Scientist: A glutamate, set between a glycine and a serine, puts a negative charge on one loop of our target, the Obg domain of the GTPase Obg from Borrelia turicatae.

The target sequence is: HTFKDSLNITVSSGSGGAGCVSFLRERFKAKGGPDGGDGGRGGNVVFKVKPDLKTLSFYKNGQKLAANNGKPGMGSRKSGASGEDLVIFVPPNTRVYDVFTDSMLFELQNFDDEVIALKGGRGGLGNVNFKSSTKRTPRFAQPGESGTTLDLRLELVLI

The starting minibinder, 74 residues long, is: MIKNNKLDEEDKKIIKEIEKKYEEGRIKDVAKLLKKLEKRGVKLSKSFREQLKKGNKERVKVYLHFLLLQAKNN

Modelled complex:
């Protein structure tokens, strides 16, 4: 058992899934209008206080942790599933710093405090979202937005 | 980030608009809104300003997120 009051981790939010390019299949038409659904969002990185934790010893210095990516969109306006969030439990009175800038980003002080440290990337819009009077069958969709990776320093604030 | 004790409702509106304009790639609008915050007495960290100047979109997005989070919790 070693007490840890400071350590570094690398965390990544998930990327969003790509939007879909798809078209309705109708009996009397060669190609129907667009029906591509959106990609799902990437998972967030969430810090949450767990009051019975006393130290940061659960984590290894330099540990890499990642949330899941969102899934691509599908036809019939069906959205891709969102990626599962990454939850990082810390003791009360934990400060979180951006290693790159050495700036404090946030502090978790109280029971049940919770912070979304990194948002997952947005899912890409499917082609259904780009229909207009001049572009009735758009043949493009948005890619998903990439997730974000940060190197963080976690520090316990002792009395 | 921001070293402030309290943000009023107008400050919070400006911060949300900064996020919107930054997502739209309208950097000149972001700069004007940041100056507006400074005139209102809101100090932005040196690190935030440096990342905005460098065009590090991922880092700026993270800092805007925490700026808005601080506004909600004040």

How does it sit on the target?

Colleague: It has no reliably predicted placement. Every structure and binding outcome here is computed, and none is measured. Each round makes one or more swaps in the best design so far, the parent sequence, and is judged against it.

Scientist: Tell me whether E58->N affects how the binder binds the target.

Colleague: It seems to: predicted binding improves. The binder now takes a definite position, with N58, on its fourth helix, resting against target T148. A short, neutral amide may suit this loop better than a longer acid. This becomes the parent sequence.

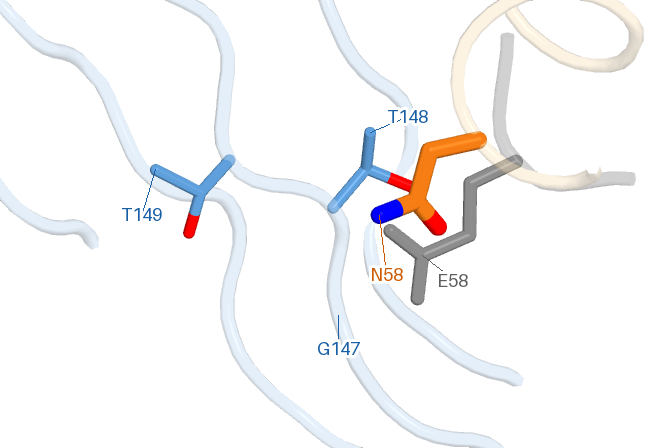
E58->N, with the old side chain in gray, the new one in orange, and target G147, T148 and T149 in blue. Each close-up shows one of several predicted models, with close polar atoms joined by dashes; a bond that most other predictions lack is treated as absent in the text.

Scientist: Is the N58->K variant a stronger binder?

Colleague: No, it's predicted to be weaker. Asparagine lies against target T148, whereas with the long, positive lysine the binder has no dependable placement. N58 stays.

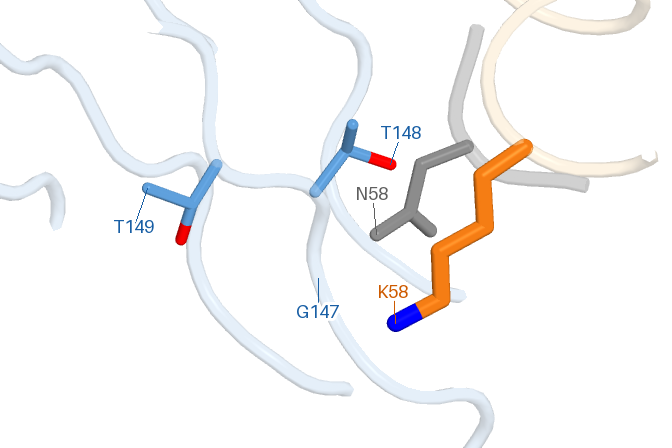
N58->K beside target G147, T148 and T149.

Scientist: Does E19->G/Y63->M weaken or strengthen the grip?

Colleague: It weakens the predicted grip, and the placement becomes uncertain. In the parent sequence, E19 on the first helix forms a salt bridge with target K119, while Y63 on the fourth hydrogen-bonds to target D98 and T101 and leans on L105. Glycine lacks the charge and methionine the hydroxyl, but neither swap can be blamed alone.

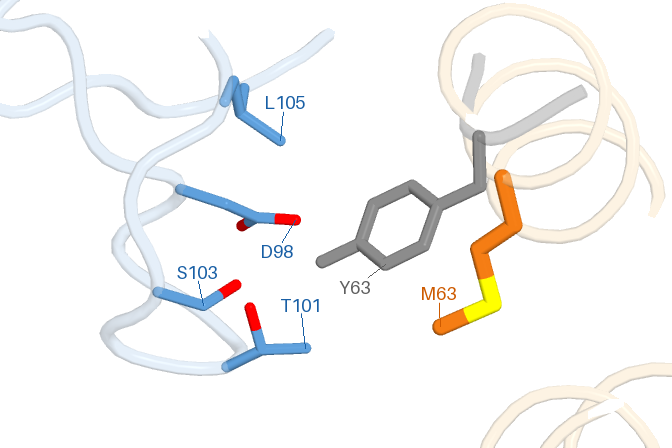
Y63->M beside target D98, T101, S103 and L105.

Scientist: Does K61->Q affect binding?

Colleague: It seems to: modelled binding weakens. K61, on the binder's fourth helix, makes a salt bridge with the target's loop glutamate, E145. Neutral glutamine cannot supply that pairing, and no clear binding position emerges.

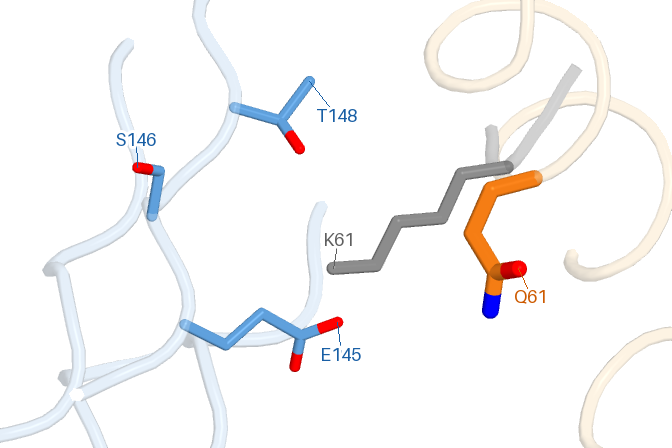
K61->Q near target E145, S146 and T148.

Scientist: Does K61->N make a stronger binder?

Colleague: No, a weaker one in the prediction, again without a settled position. Both amides give up the salt bridge to target E145, which suggests that the positive charge matters. The parent sequence keeps K61.

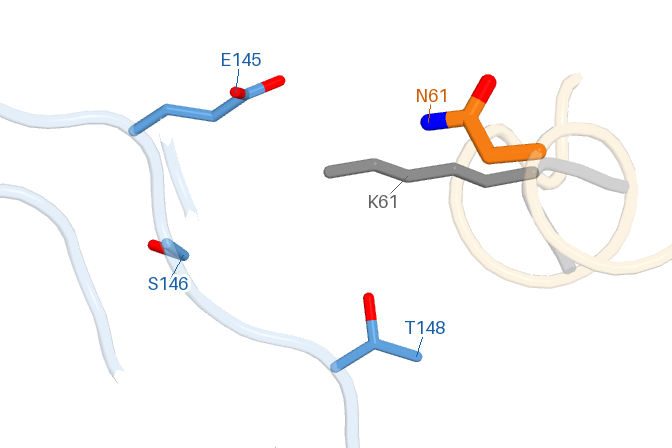
K61->N near target E145, S146 and T148.

Scientist: Would I2->S/K3->F loosen or tighten the grip?

Colleague: It's predicted to tighten it, and both swaps carry forward. Neither old residue, in the binder's N-terminal loop, has a lasting contact. Now S2 grazes target S103 and M104, and F3 grazes M104. Elsewhere, binder Y63 settles against target T101, while binder E19 loses its salt bridge to target K119, S47 its hydrogen bond to target S103, and V62 its packing on target L118. These contacts don't readily explain the gain, and neither swap can claim it alone.

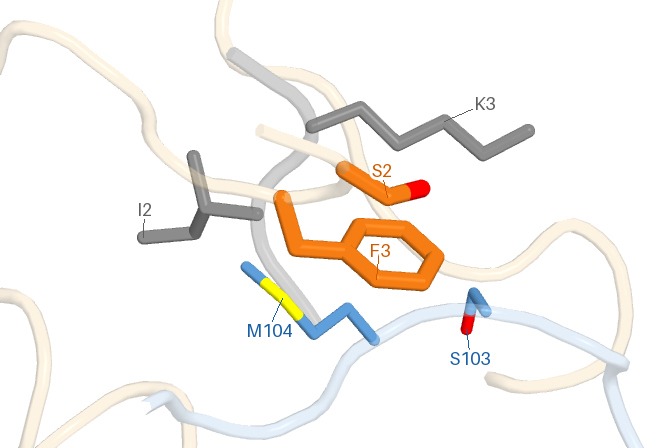
I2->S/K3->F near target S103 and M104, with the old binder laid onto the new pose.

Scientist: Tell me whether K61->R changes binding.

Colleague: It seems to: computed binding improves. Arginine keeps lysine's salt bridge to target E145, and also lies against E145 and T148 and hydrogen-bonds to the backbone of S146. Its broad guanidinium group probably engages more of this target loop while preserving the charge. R61 joins the parent sequence.

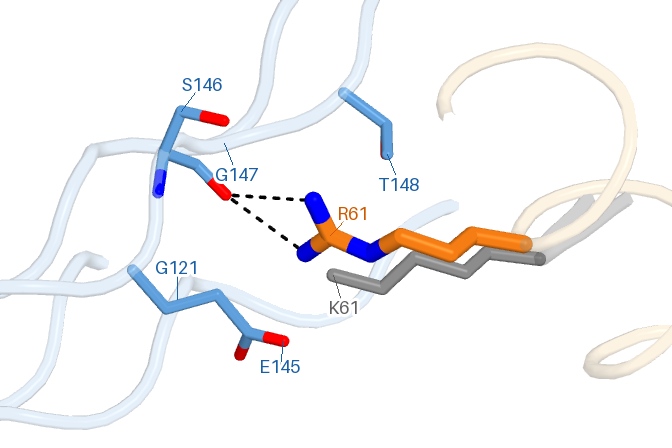
K61->R among target G121, E145, S146, G147 and T148.

Scientist: With R61 in place, is the N58->K variant stronger?

Colleague: No, it's predicted to be far weaker. Binder N58 now hydrogen-bonds to the backbone of target T149 as well as resting on T148. With lysine there, the binder cannot be placed with any certainty.

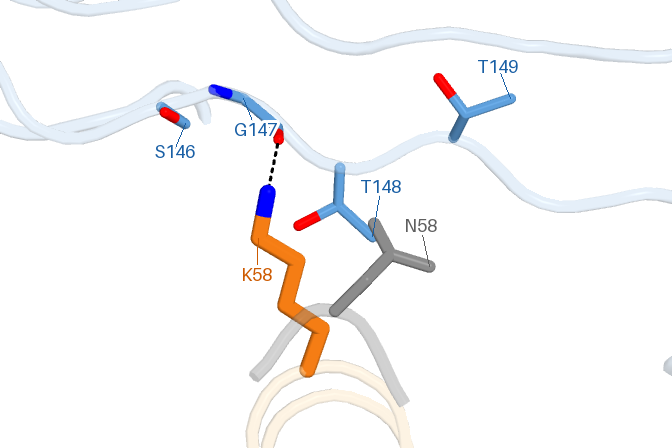
N58->K beside target S146, G147, T148 and T149.

Scientist: Does N58->R weaken or strengthen the hold?

Colleague: It greatly weakens the modelled hold. Asparagine's contacts with target T148 and T149 give way to an uncertain placement. Arginine, like lysine, may be too long for such a close approach to the backbone, so N58 remains.

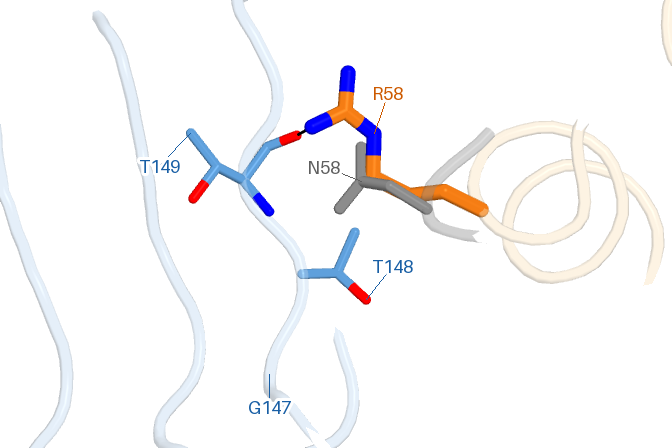
N58->R beside target G147, T148 and T149.

Scientist: Does M1->I make a difference to binding?

Colleague: It seems to: predicted binding improves, and the swap is kept. Methionine at the binder's tip only brushes target E107. Isoleucine nestles against target F106, L108 and V115, and its backbone hydrogen-bonds to D113.

Its neighbours engage too. Binder S2 pairs backbone to backbone with target E107, F3 rests on target F106, and N4 hydrogen-bonds to the backbone of target M104. The branched side chain plausibly anchors the tip in a hydrophobic patch, letting the loop lie along the target's strand.

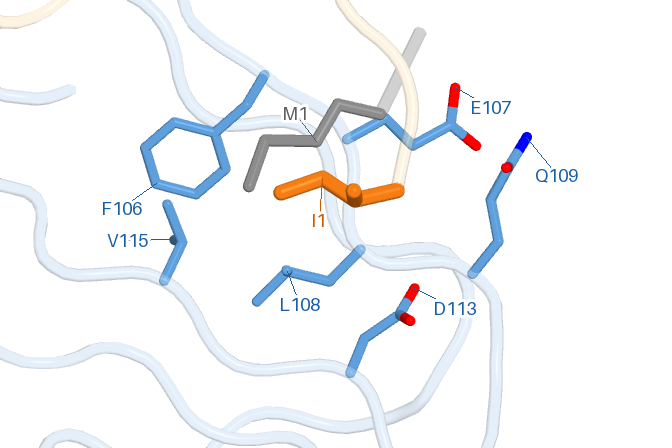
M1->I among target F106, E107, L108, D113 and V115, with the old binder laid onto the new pose.

Scientist: Is N58->K a stronger binder on this new parent sequence?

Colleague: No, it's expected to be weaker. The binder does hold a position, but K58 only skims target S146 and G147, in place of asparagine's contacts with T148 and T149. Binder R61 and V62 also come off target T148, so the disturbance appears to spread along the helix.

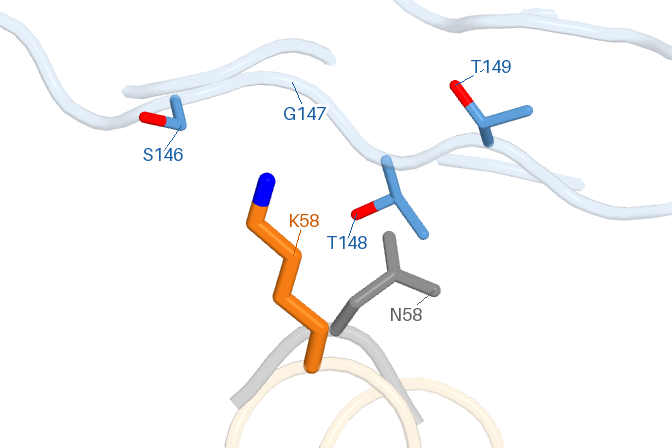
N58->K near target S146, G147, T148 and T149.

Scientist: Which way does R26->K/N58->K move the grip?

Colleague: It weakens it greatly in the prediction. Binder position 26, in a loop, makes no consistent target contact with either residue. K58 again trades asparagine's contacts for a light touch on target S146 and G147. Binder R61 and V62 leave target T148, and R61 also stops packing against target E145. The drop is larger than with N58->K alone, though no direct contact at position 26 explains that.

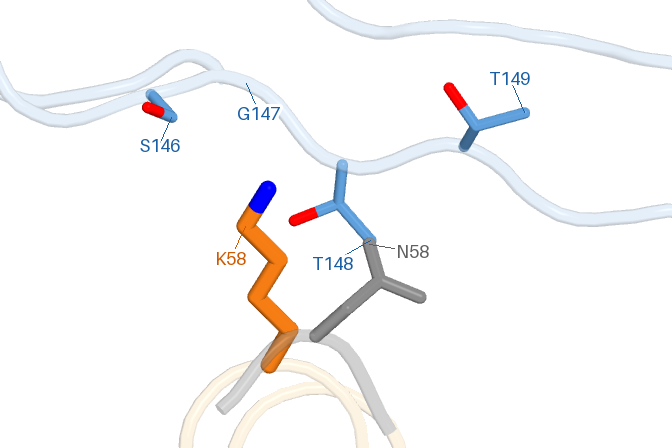
N58->K alongside target S146, G147, T148 and T149.

Scientist: Tell me whether H65->Y affects binding.

Colleague: It seems to: computed binding weakens. H65, on the binder's fourth helix, hydrogen-bonds to the backbone of target I116 and sits against I116 and K119. Tyrosine keeps all of that and adds packing on target A117, so the contacts don't account for the loss. Histidine stays.

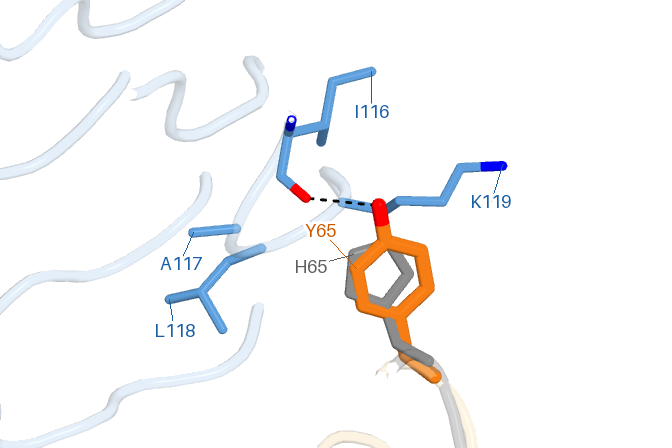
H65->Y beside target I116, A117, L118 and K119.

Scientist: Is the F3->D variant a stronger binder?

Colleague: No, it's predicted to be much weaker. The binder's phenylalanine lies against target F106, while aspartate finds no stable partner. Binder I1 also loses its packing on target F106 and L108 and its hydrogen bond to D113. A small, charged group is probably a poor match for this hydrophobic surface, and the ring seems to help hold the tip down.

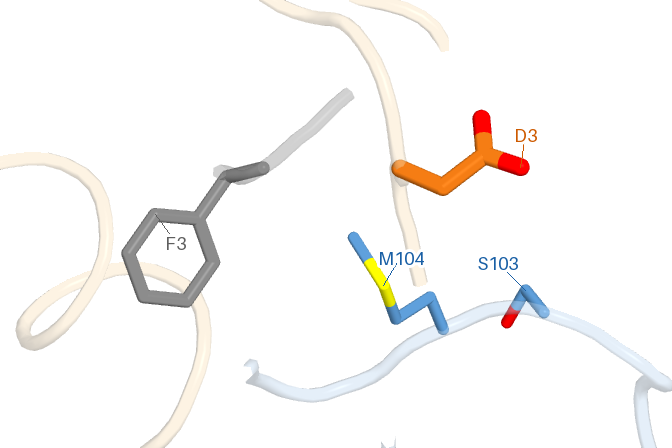
F3->D near target S103 and M104, with the old binder laid onto the new pose.

Scientist: Does R61->E strengthen or weaken the grip?

Colleague: It sharply weakens the modelled grip. Arginine's salt bridge, packing and backbone hydrogen bond are replaced by a negative charge close to target E145. Binder N58 also loses its contacts with target T148 and T149, as one might expect if repulsion pushes the helix from the loop.

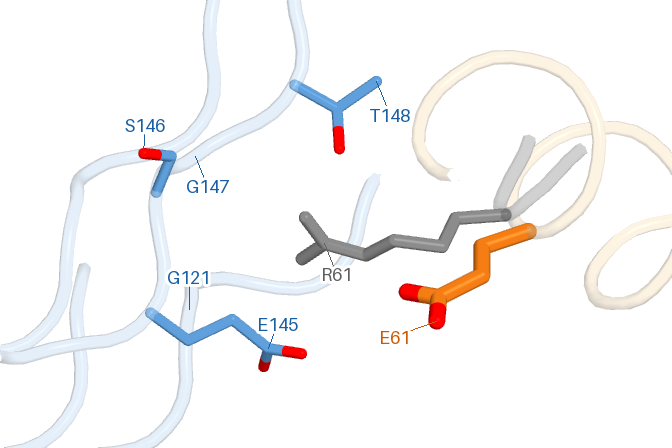
R61->E among target G121, E145, S146, G147 and T148.

Scientist: Does Q51->V/N58->K alter binding?

Colleague: It seems to: predicted binding weakens. Q51, on the binder's third helix, just reaches target F100, and valine has no regular contact. K58 does rest on target T148 here, but lacks the hydrogen bond to T149. Binder V62 gains packing on target L118, while R61 loses it on target T148. The result fits the other lysine variants, though valine's share is unknown.

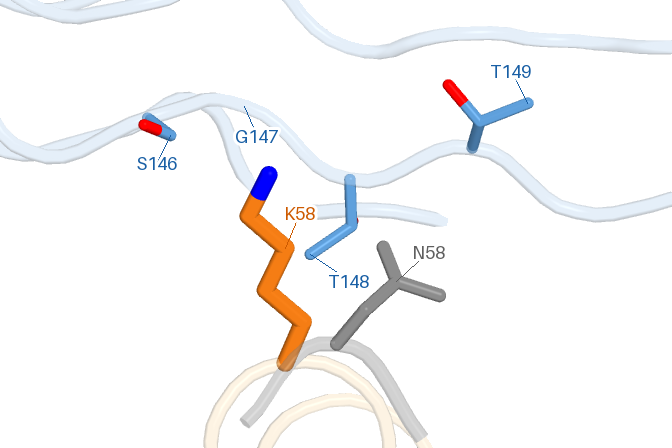
N58->K next to target S146, G147, T148 and T149.

Scientist: Is the S47->G/N58->K variant stronger?

Colleague: No, it's computed to be weaker. S47, on the binder's third helix, lightly touches target F100 and T101, and N58 engages target T148 and T149. Neither replacement keeps a steady contact. Binder F66 picks up target L150, but R61 again slips off target T148. Glycine may also loosen its helix, though that effect isn't isolated.

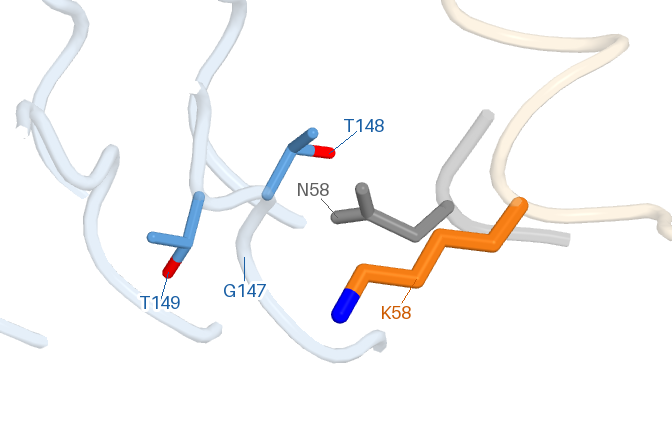
N58->K next to target G147, T148 and T149.

Scientist: Which design comes out best overall?

Colleague: The one carrying M1->I/I2->S/K3->F/E58->N/K61->R. It is predicted to bind far better than the start, with a confidently modelled interface.

Its sequence is: ISFNNKLDEEDKKIIKEIEKKYEEGRIKDVAKLLKKLEKRGVKLSKSFREQLKKGNKNRVRVYLHFLLLQAKNN

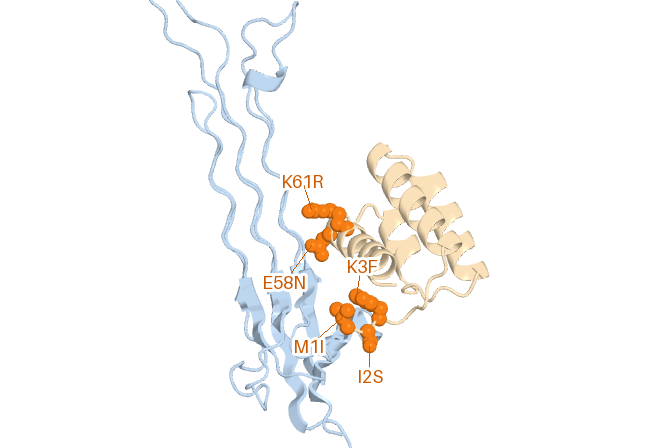
The whole final complex, with the target in pale blue, the binder in pale orange, and side chains that differ from the start as orange spheres.

Scientist: So what does this target want from a binder?

Colleague: The predictions favor a binder tip lying along the target strand from M104 to L108. That means a branched hydrophobic residue at position 1, against target F106, L108 and V115, and an aromatic ring at position 3, against target F106. Binder S2 and N4 add hydrogen bonds to the strand's backbone.

At the target loop around E145, they favor a short, neutral asparagine at binder position 58, meeting target T148 and the T149 backbone, and a positive charge at position 61, preferably arginine, paired with target E145.

The rest of the binder's fourth helix fills out the interface. Histidine is preferred to tyrosine at position 65, against target I116 and K119. Binder R59 forms a salt bridge with target D98, Y63 rests on target T101, and V62, F66 and L69 cover hydrophobic target residues including L150, L105 and V115, though no single swap tests those positions.

The predictions argue against long, charged side chains at binder position 58, neutral amides or especially glutamate at 61, and aspartate at 3.